Biochemist: The target is an antitoxin Xre/MbcA/ParS-like toxin-binding domain-containing protein from Sphingomonadales.

Target sequence: MTSQRPDLTSRITPRTAPAGLRTFFNIARCWDLSSEQEAAILGAGSRAELERWRELAGKETGSLPLETVLRIGHILVIFRLINTLLGDPARADAWMRKPNSHPLFGGASAIDTLARGRLDDLLALRRYLTIEAGP

Starting minibinder: MTREERRRRDRLRFLARWGLSSSGDLTPAQRRIASIVFDSLTPADRDDPEFVVAEFRYLGIEVKPSAYLA

Structural biologist: All structures and binding outcomes here are computed predictions, not measurements.

Biochemist: Does the binder variant I33R/L41G hold onto the target as well as the starting design?

Structural biologist: No, it is predicted to hold on far less well. I33 in binder helix 2 only grazes target F79, as loop residue L41 does target R22, yet the variant has no reliable bound pose. Such light contacts explain little, though a charge beside F79 or a looser loop may be unfavorable. The start remains the parent.

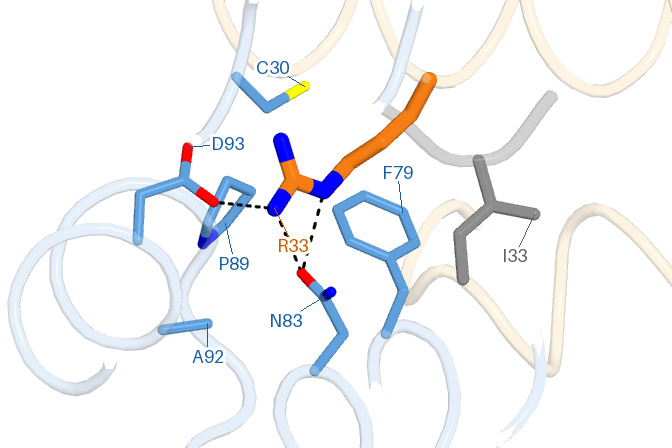
I33R near target F79, N83 and D93, with the old side chain gray, the new one orange and target residues blue. Here and below, any dashes link polar atoms that lie close in one sampled model; the text goes by what most predictions agree on, which may be fewer bonds.

Biochemist: How would Q30W/D45E/L59Y change engagement with the target?

Structural biologist: It greatly strengthens predicted engagement, making this the parent. In binder helix 4, L59 rests against target L76, whereas Y59 also reaches T23 and R80 and makes a backbone hydrogen bond to R80. In helix 3, E45 keeps the salt bridge to target R22 but loses the one to R15. Neither Q30 nor W30 makes lasting contact. The broader aromatic surface plausibly helps, but the replacements aren't separated here.

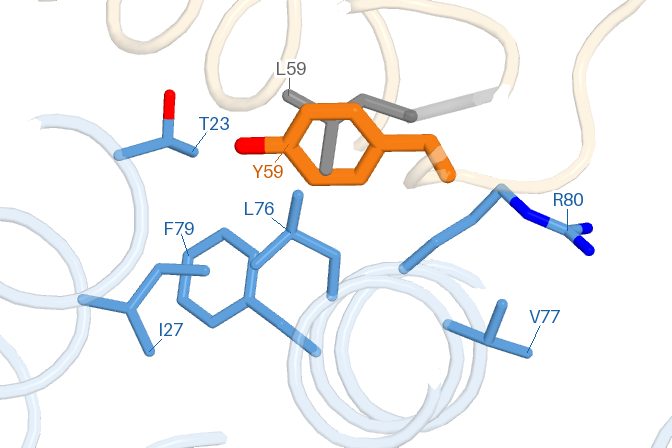
L59Y among target T23, L76 and R80.

Biochemist: Is E50K/Y58F worth pursuing for binding?

Structural biologist: Not for binding, which is predicted to stay about the same, so the parent stands. In helix 4, K50 gives up glutamate's salt bridge to target R15 and its packing against R15 and T16. F58 keeps target L76 but trades I72 and G73 for R11, I12 and T16. Either the bridge and the tyrosine hydroxyl are dispensable, or the changes offset each other.

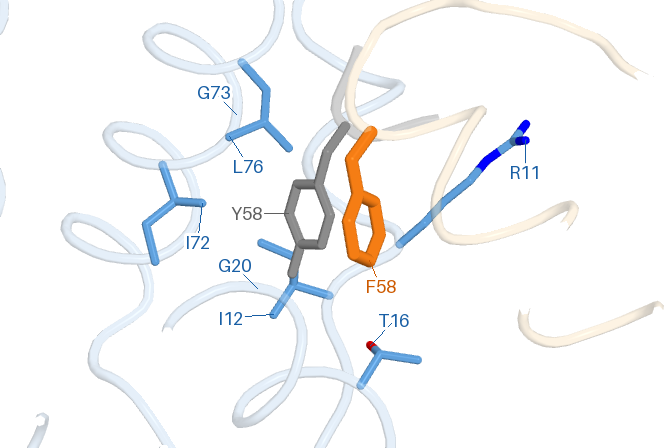
Y58F with target R11, I12, T16 and L76.

Biochemist: Might Y58G/E62D be expected to bind more poorly?

Structural biologist: No, it is expected to bind better, and it becomes the parent. Y58 lies against target I72, G73 and L76, while G58 only skims that area. Binder loop position 62 has no stable contact either way, and binder S40 loses a hydrogen bond to target T23. The contacts don't account for this gain.

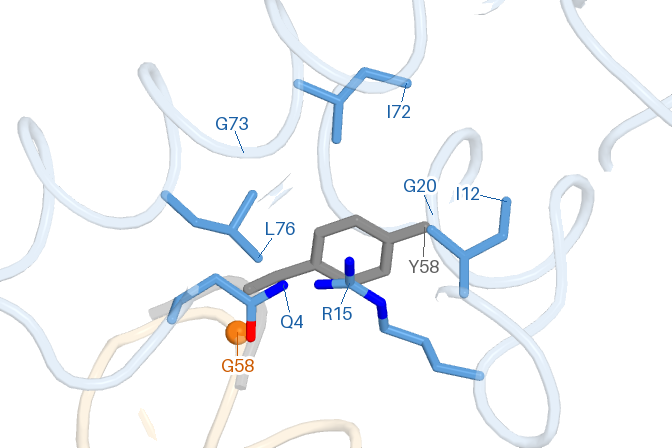
Y58G beside target I72, G73 and L76.

Biochemist: Does I33M/F51I/D62E leave affinity intact?

Structural biologist: No, predicted affinity drops. F51 in helix 4 covers target R15, T16 and A19, but I51 reaches only T16. M33 retains isoleucine's contacts with target F79 and R80, and E62 just brushes target T2. Losing the ring's coverage is a likely cost, despite new salt bridges from binder D48 and E50 to target R15.

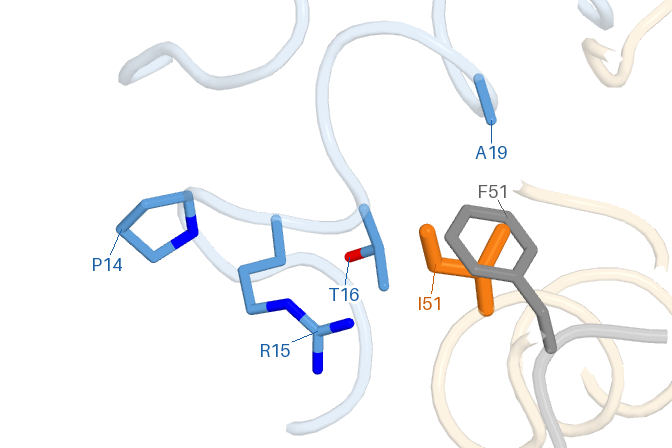
F51I against target R15, T16 and A19.

Biochemist: Is P28Q/R32K/I36Y a gain or a loss for binding?

Structural biologist: A large predicted loss, with no dependable placement on the target. All three sit in helix 2. The parent's R32 lies against target C30, F79 and P89, hydrogen bonds to N83 and forms a salt bridge with D93. Lysine keeps the charge but lacks arginine's flat, multi-donor tip. Tyrosine might also crowd target F79, where I36 fits, while P28 has only a glancing contact with target G87 to lose.

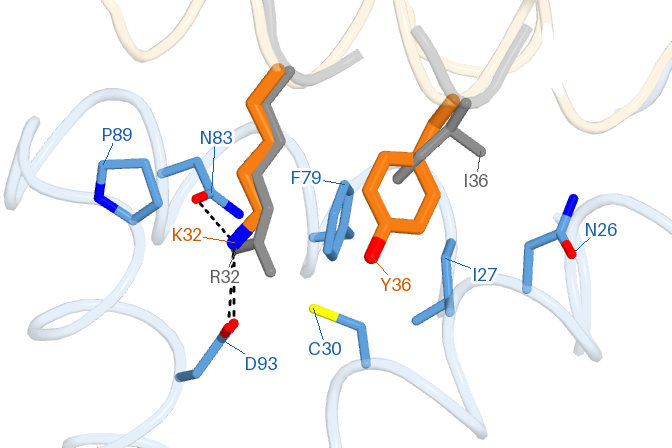
R32K and I36Y with target C30, F79, N83 and D93.

Biochemist: Does P28Y/R32M hold on as well as the parent?

Structural biologist: No, its modelled hold is far weaker, and no convincing complex forms. Methionine is long enough to pack, but cannot reproduce arginine's polar links to target N83 and D93. That seems the likelier cause, although a bulky tyrosine near target G87 could contribute.

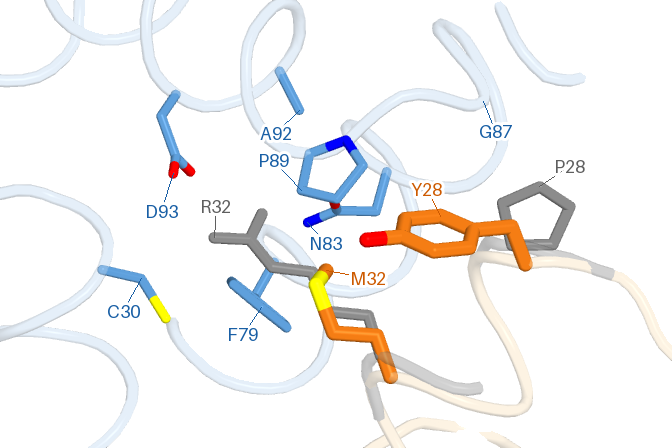
R32M and P28Y near target N83, G87 and D93.

Biochemist: What would A29L/R32N do to engagement?

Structural biologist: It sharply weakens predicted engagement, leaving the pose uncertain. A29 in helix 2 nestles against target N83 and T84, where leucine may not fit. Asparagine at 32 is neutral and probably too short to span arginine's partners. Either could be responsible.

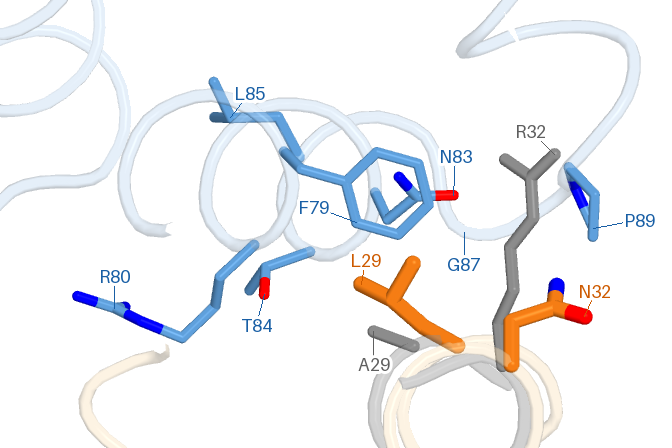
R32N and A29L, with the variant laid onto the parent's pose, near target F79, N83 and T84.

Biochemist: Is F51I/Y59L worth taking further?

Structural biologist: No, it is predicted to bind worse. I51 scarcely reaches target R15, T16 and A19, which phenylalanine covers. L59 keeps target L76 and R80, including the backbone hydrogen bond, but loses T23. Both variants containing F51I fall behind, which suggests that the ring matters, though neither isolates it.

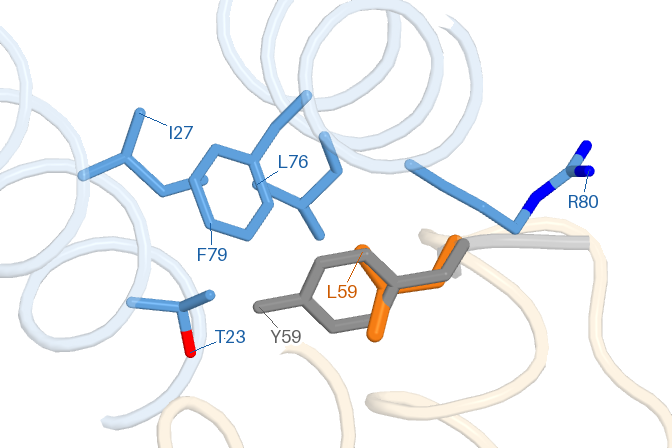
Y59L among target T23, L76 and R80.

Biochemist: Should we expect poorer binding from S40G/E45M/Y59G?

Structural biologist: Yes, far poorer binding is expected, without a trustworthy pose. S40 in helix 2 normally sits against target R22 and T23 and hydrogen bonds to N26. Glycine removes that hydroxyl, M45 cannot form the salt bridge to target R22, and G59 has no ring to lay against target T23, L76 and R80. The blame can't be divided among them.

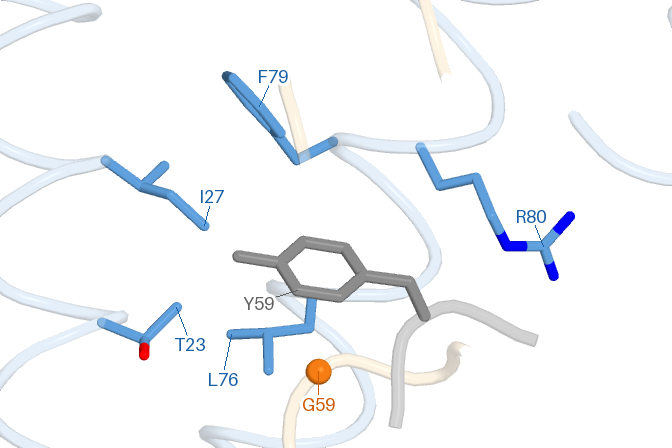
Y59G beside target T23, L76 and R80.

Biochemist: Is affinity preserved with E50F/Y59F?

Structural biologist: Yes, computed affinity is about the same, and the parent stays. F59 keeps target T23, L76 and the backbone bond to R80, while exchanging packing against R80 for I27. E50 has no persistent contact in this parent, whereas F50 meets target R15 and T16. The hydroxyl at 59 looks optional, unless F50 compensates for it.

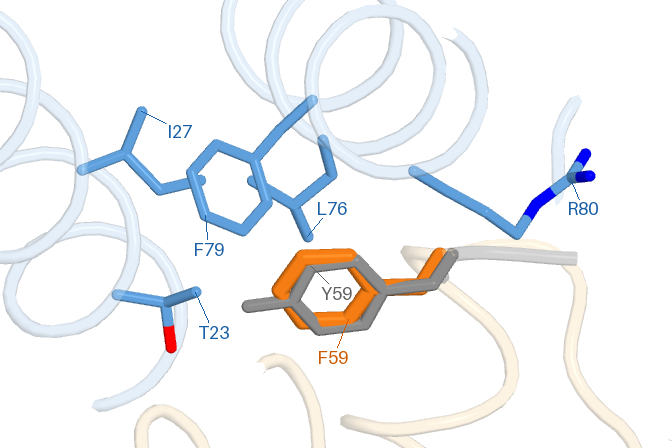
Y59F with target T23, I27, L76 and R80.

Biochemist: Would you call I36Q/S40G a gain or a loss?

Structural biologist: A large loss, by prediction. Q36 still meets target F79, but puts a polar amide where a hydrophobic group lay. G40 keeps the backbone hydrogen bond to target R22, yet loses serine's packing and its bond to N26. Binder R32 also slips off target C30. Glycine may loosen the helix too, and both variants carrying S40G fare badly, though always alongside other replacements.

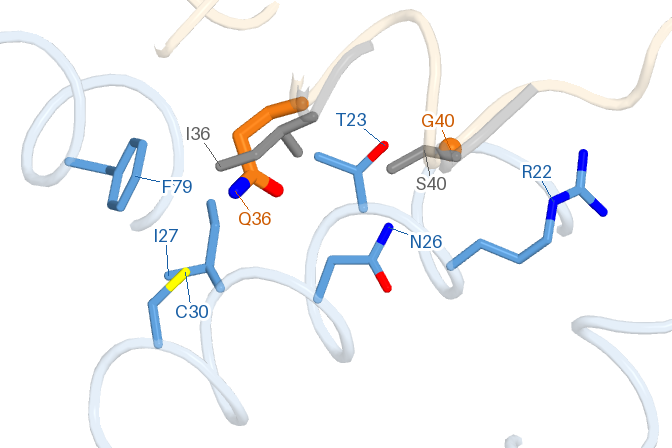
S40G and I36Q near target R22, T23, N26 and F79.

Biochemist: Does Y59W/G60N grip the target as well as the parent does?

Structural biologist: No, its predicted grip is weaker. W59 adds target I27 and F79 but stops packing against R80, and binder I33 loses its own contact with F79. In the binder loop, G60 grazes target R80, while N60 rests on V77. Tryptophan may be large enough to disturb its neighbors, or the loop may need glycine's flexibility.

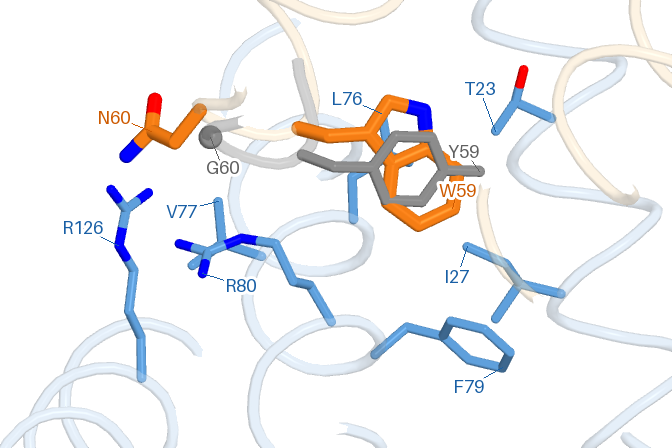
Y59W and G60N among target I27, V77, F79 and R80.

Biochemist: How does R32W/A54E alter engagement?

Structural biologist: Modelled engagement is far weaker, and the binder shifts position. W32 holds none of arginine's contacts, and E54 in helix 4 loses alanine's contact with target P14. Tryptophan's bulk apparently cannot substitute for a charged hydrogen bond donor, though the larger side chain at 54 may also interfere.

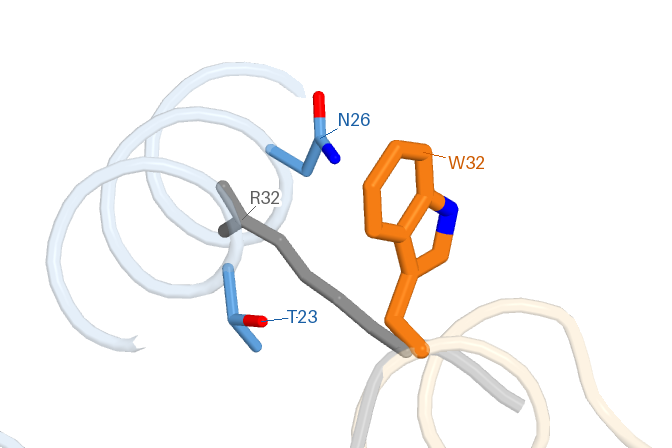
R32W, with the old binder laid onto the new pose, near target T23 and N26.

Biochemist: Does D39G/E45D/E50V merit pursuing?

Structural biologist: No, it is predicted to bind far worse. Binder position 39 only brushes target N26 before and after, and 50 has no lasting contact either way. D45 even bridges both target R15 and R22, where E45 bridges only R22. The contacts leave the loss unexplained, although glycine might destabilize helix 2.

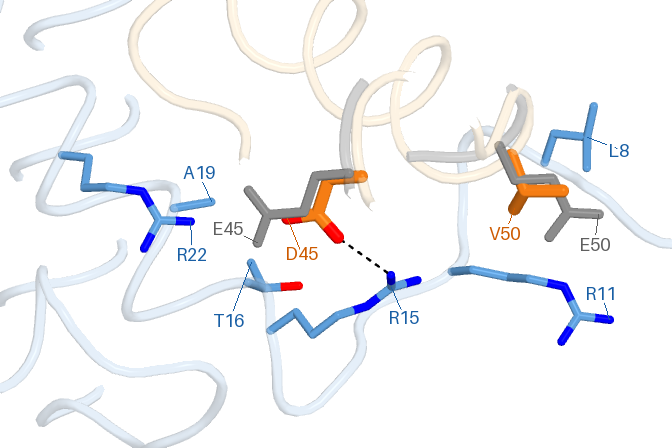
E45D and E50V with target R15, T16 and R22.

Biochemist: Might R32W/E55L bind more poorly?

Structural biologist: Yes, much poorer binding is expected, in a shifted pose. W32 touches target F79 and P89 but lacks arginine's links to C30, N83 and D93. In helix 4, E55 lies against target R15 and hydrogen bonds to T23, whereas L55 only meets A19. Binder Y59 also loses its backbone bond to target R80. Hydrophobic contact seems a poor exchange for these polar interactions.

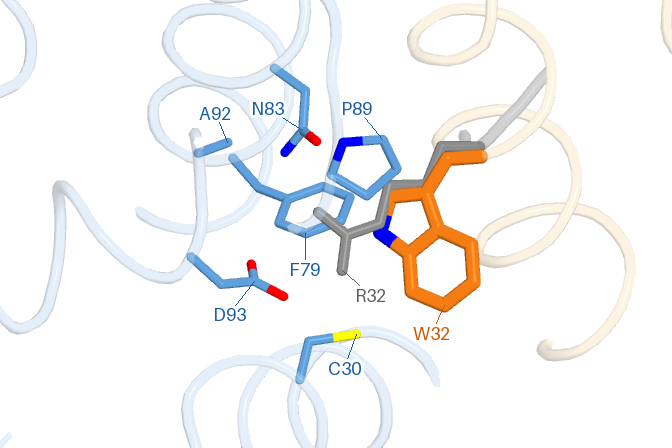
R32W beside target F79, N83, P89 and D93.

Biochemist: Which design ranks best overall?

Structural biologist: The one carrying Q30W/D45E/L59Y together with Y58G/E62D. It is predicted to bind far better than the start, with a confidently modelled interface.

Its sequence: MTREERRRRDRLRFLARWGLSSSGDLTPAWRRIASIVFDSLTPAERDDPEFVVAEFRGYGIDVKPSAYLA

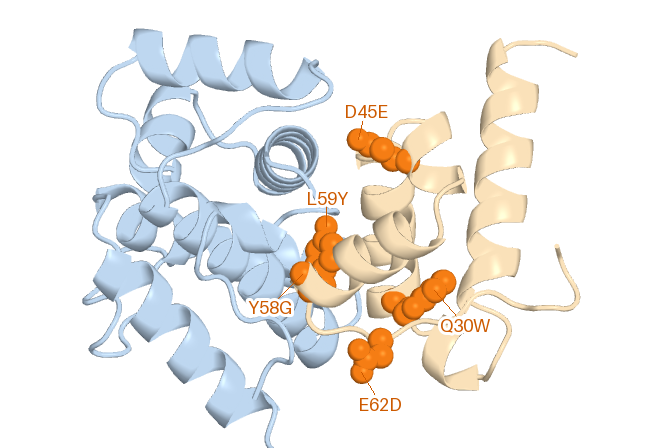
The whole final complex, with the target pale blue, the binder pale orange and side chains that differ from the start as orange spheres.

Biochemist: What does this target want from a binder?

Structural biologist: In binder helix 2, the predictions favor arginine at 32, reaching target N83 and D93. Around it they favor a small residue at 29, hydrophobic side chains at 33 and 36 against target F79, and serine at 40 for target N26. In helix 3, glutamate at 45 pairs with target R22.

In helix 4, they favor phenylalanine at 51 over target R15, T16 and A19, glutamate at 55 for target T23, and tyrosine or phenylalanine at 59 beside target L76 and R80. Position 58 needs no ring.

Since the replacements come in groups, these preferences are inferences. The predictions argue against replacing R32, putting glycine at 39 or 40, shrinking F51, or straying from a single aromatic ring at 59. Extra salt bridges to target R15 do not appear to make up for such changes.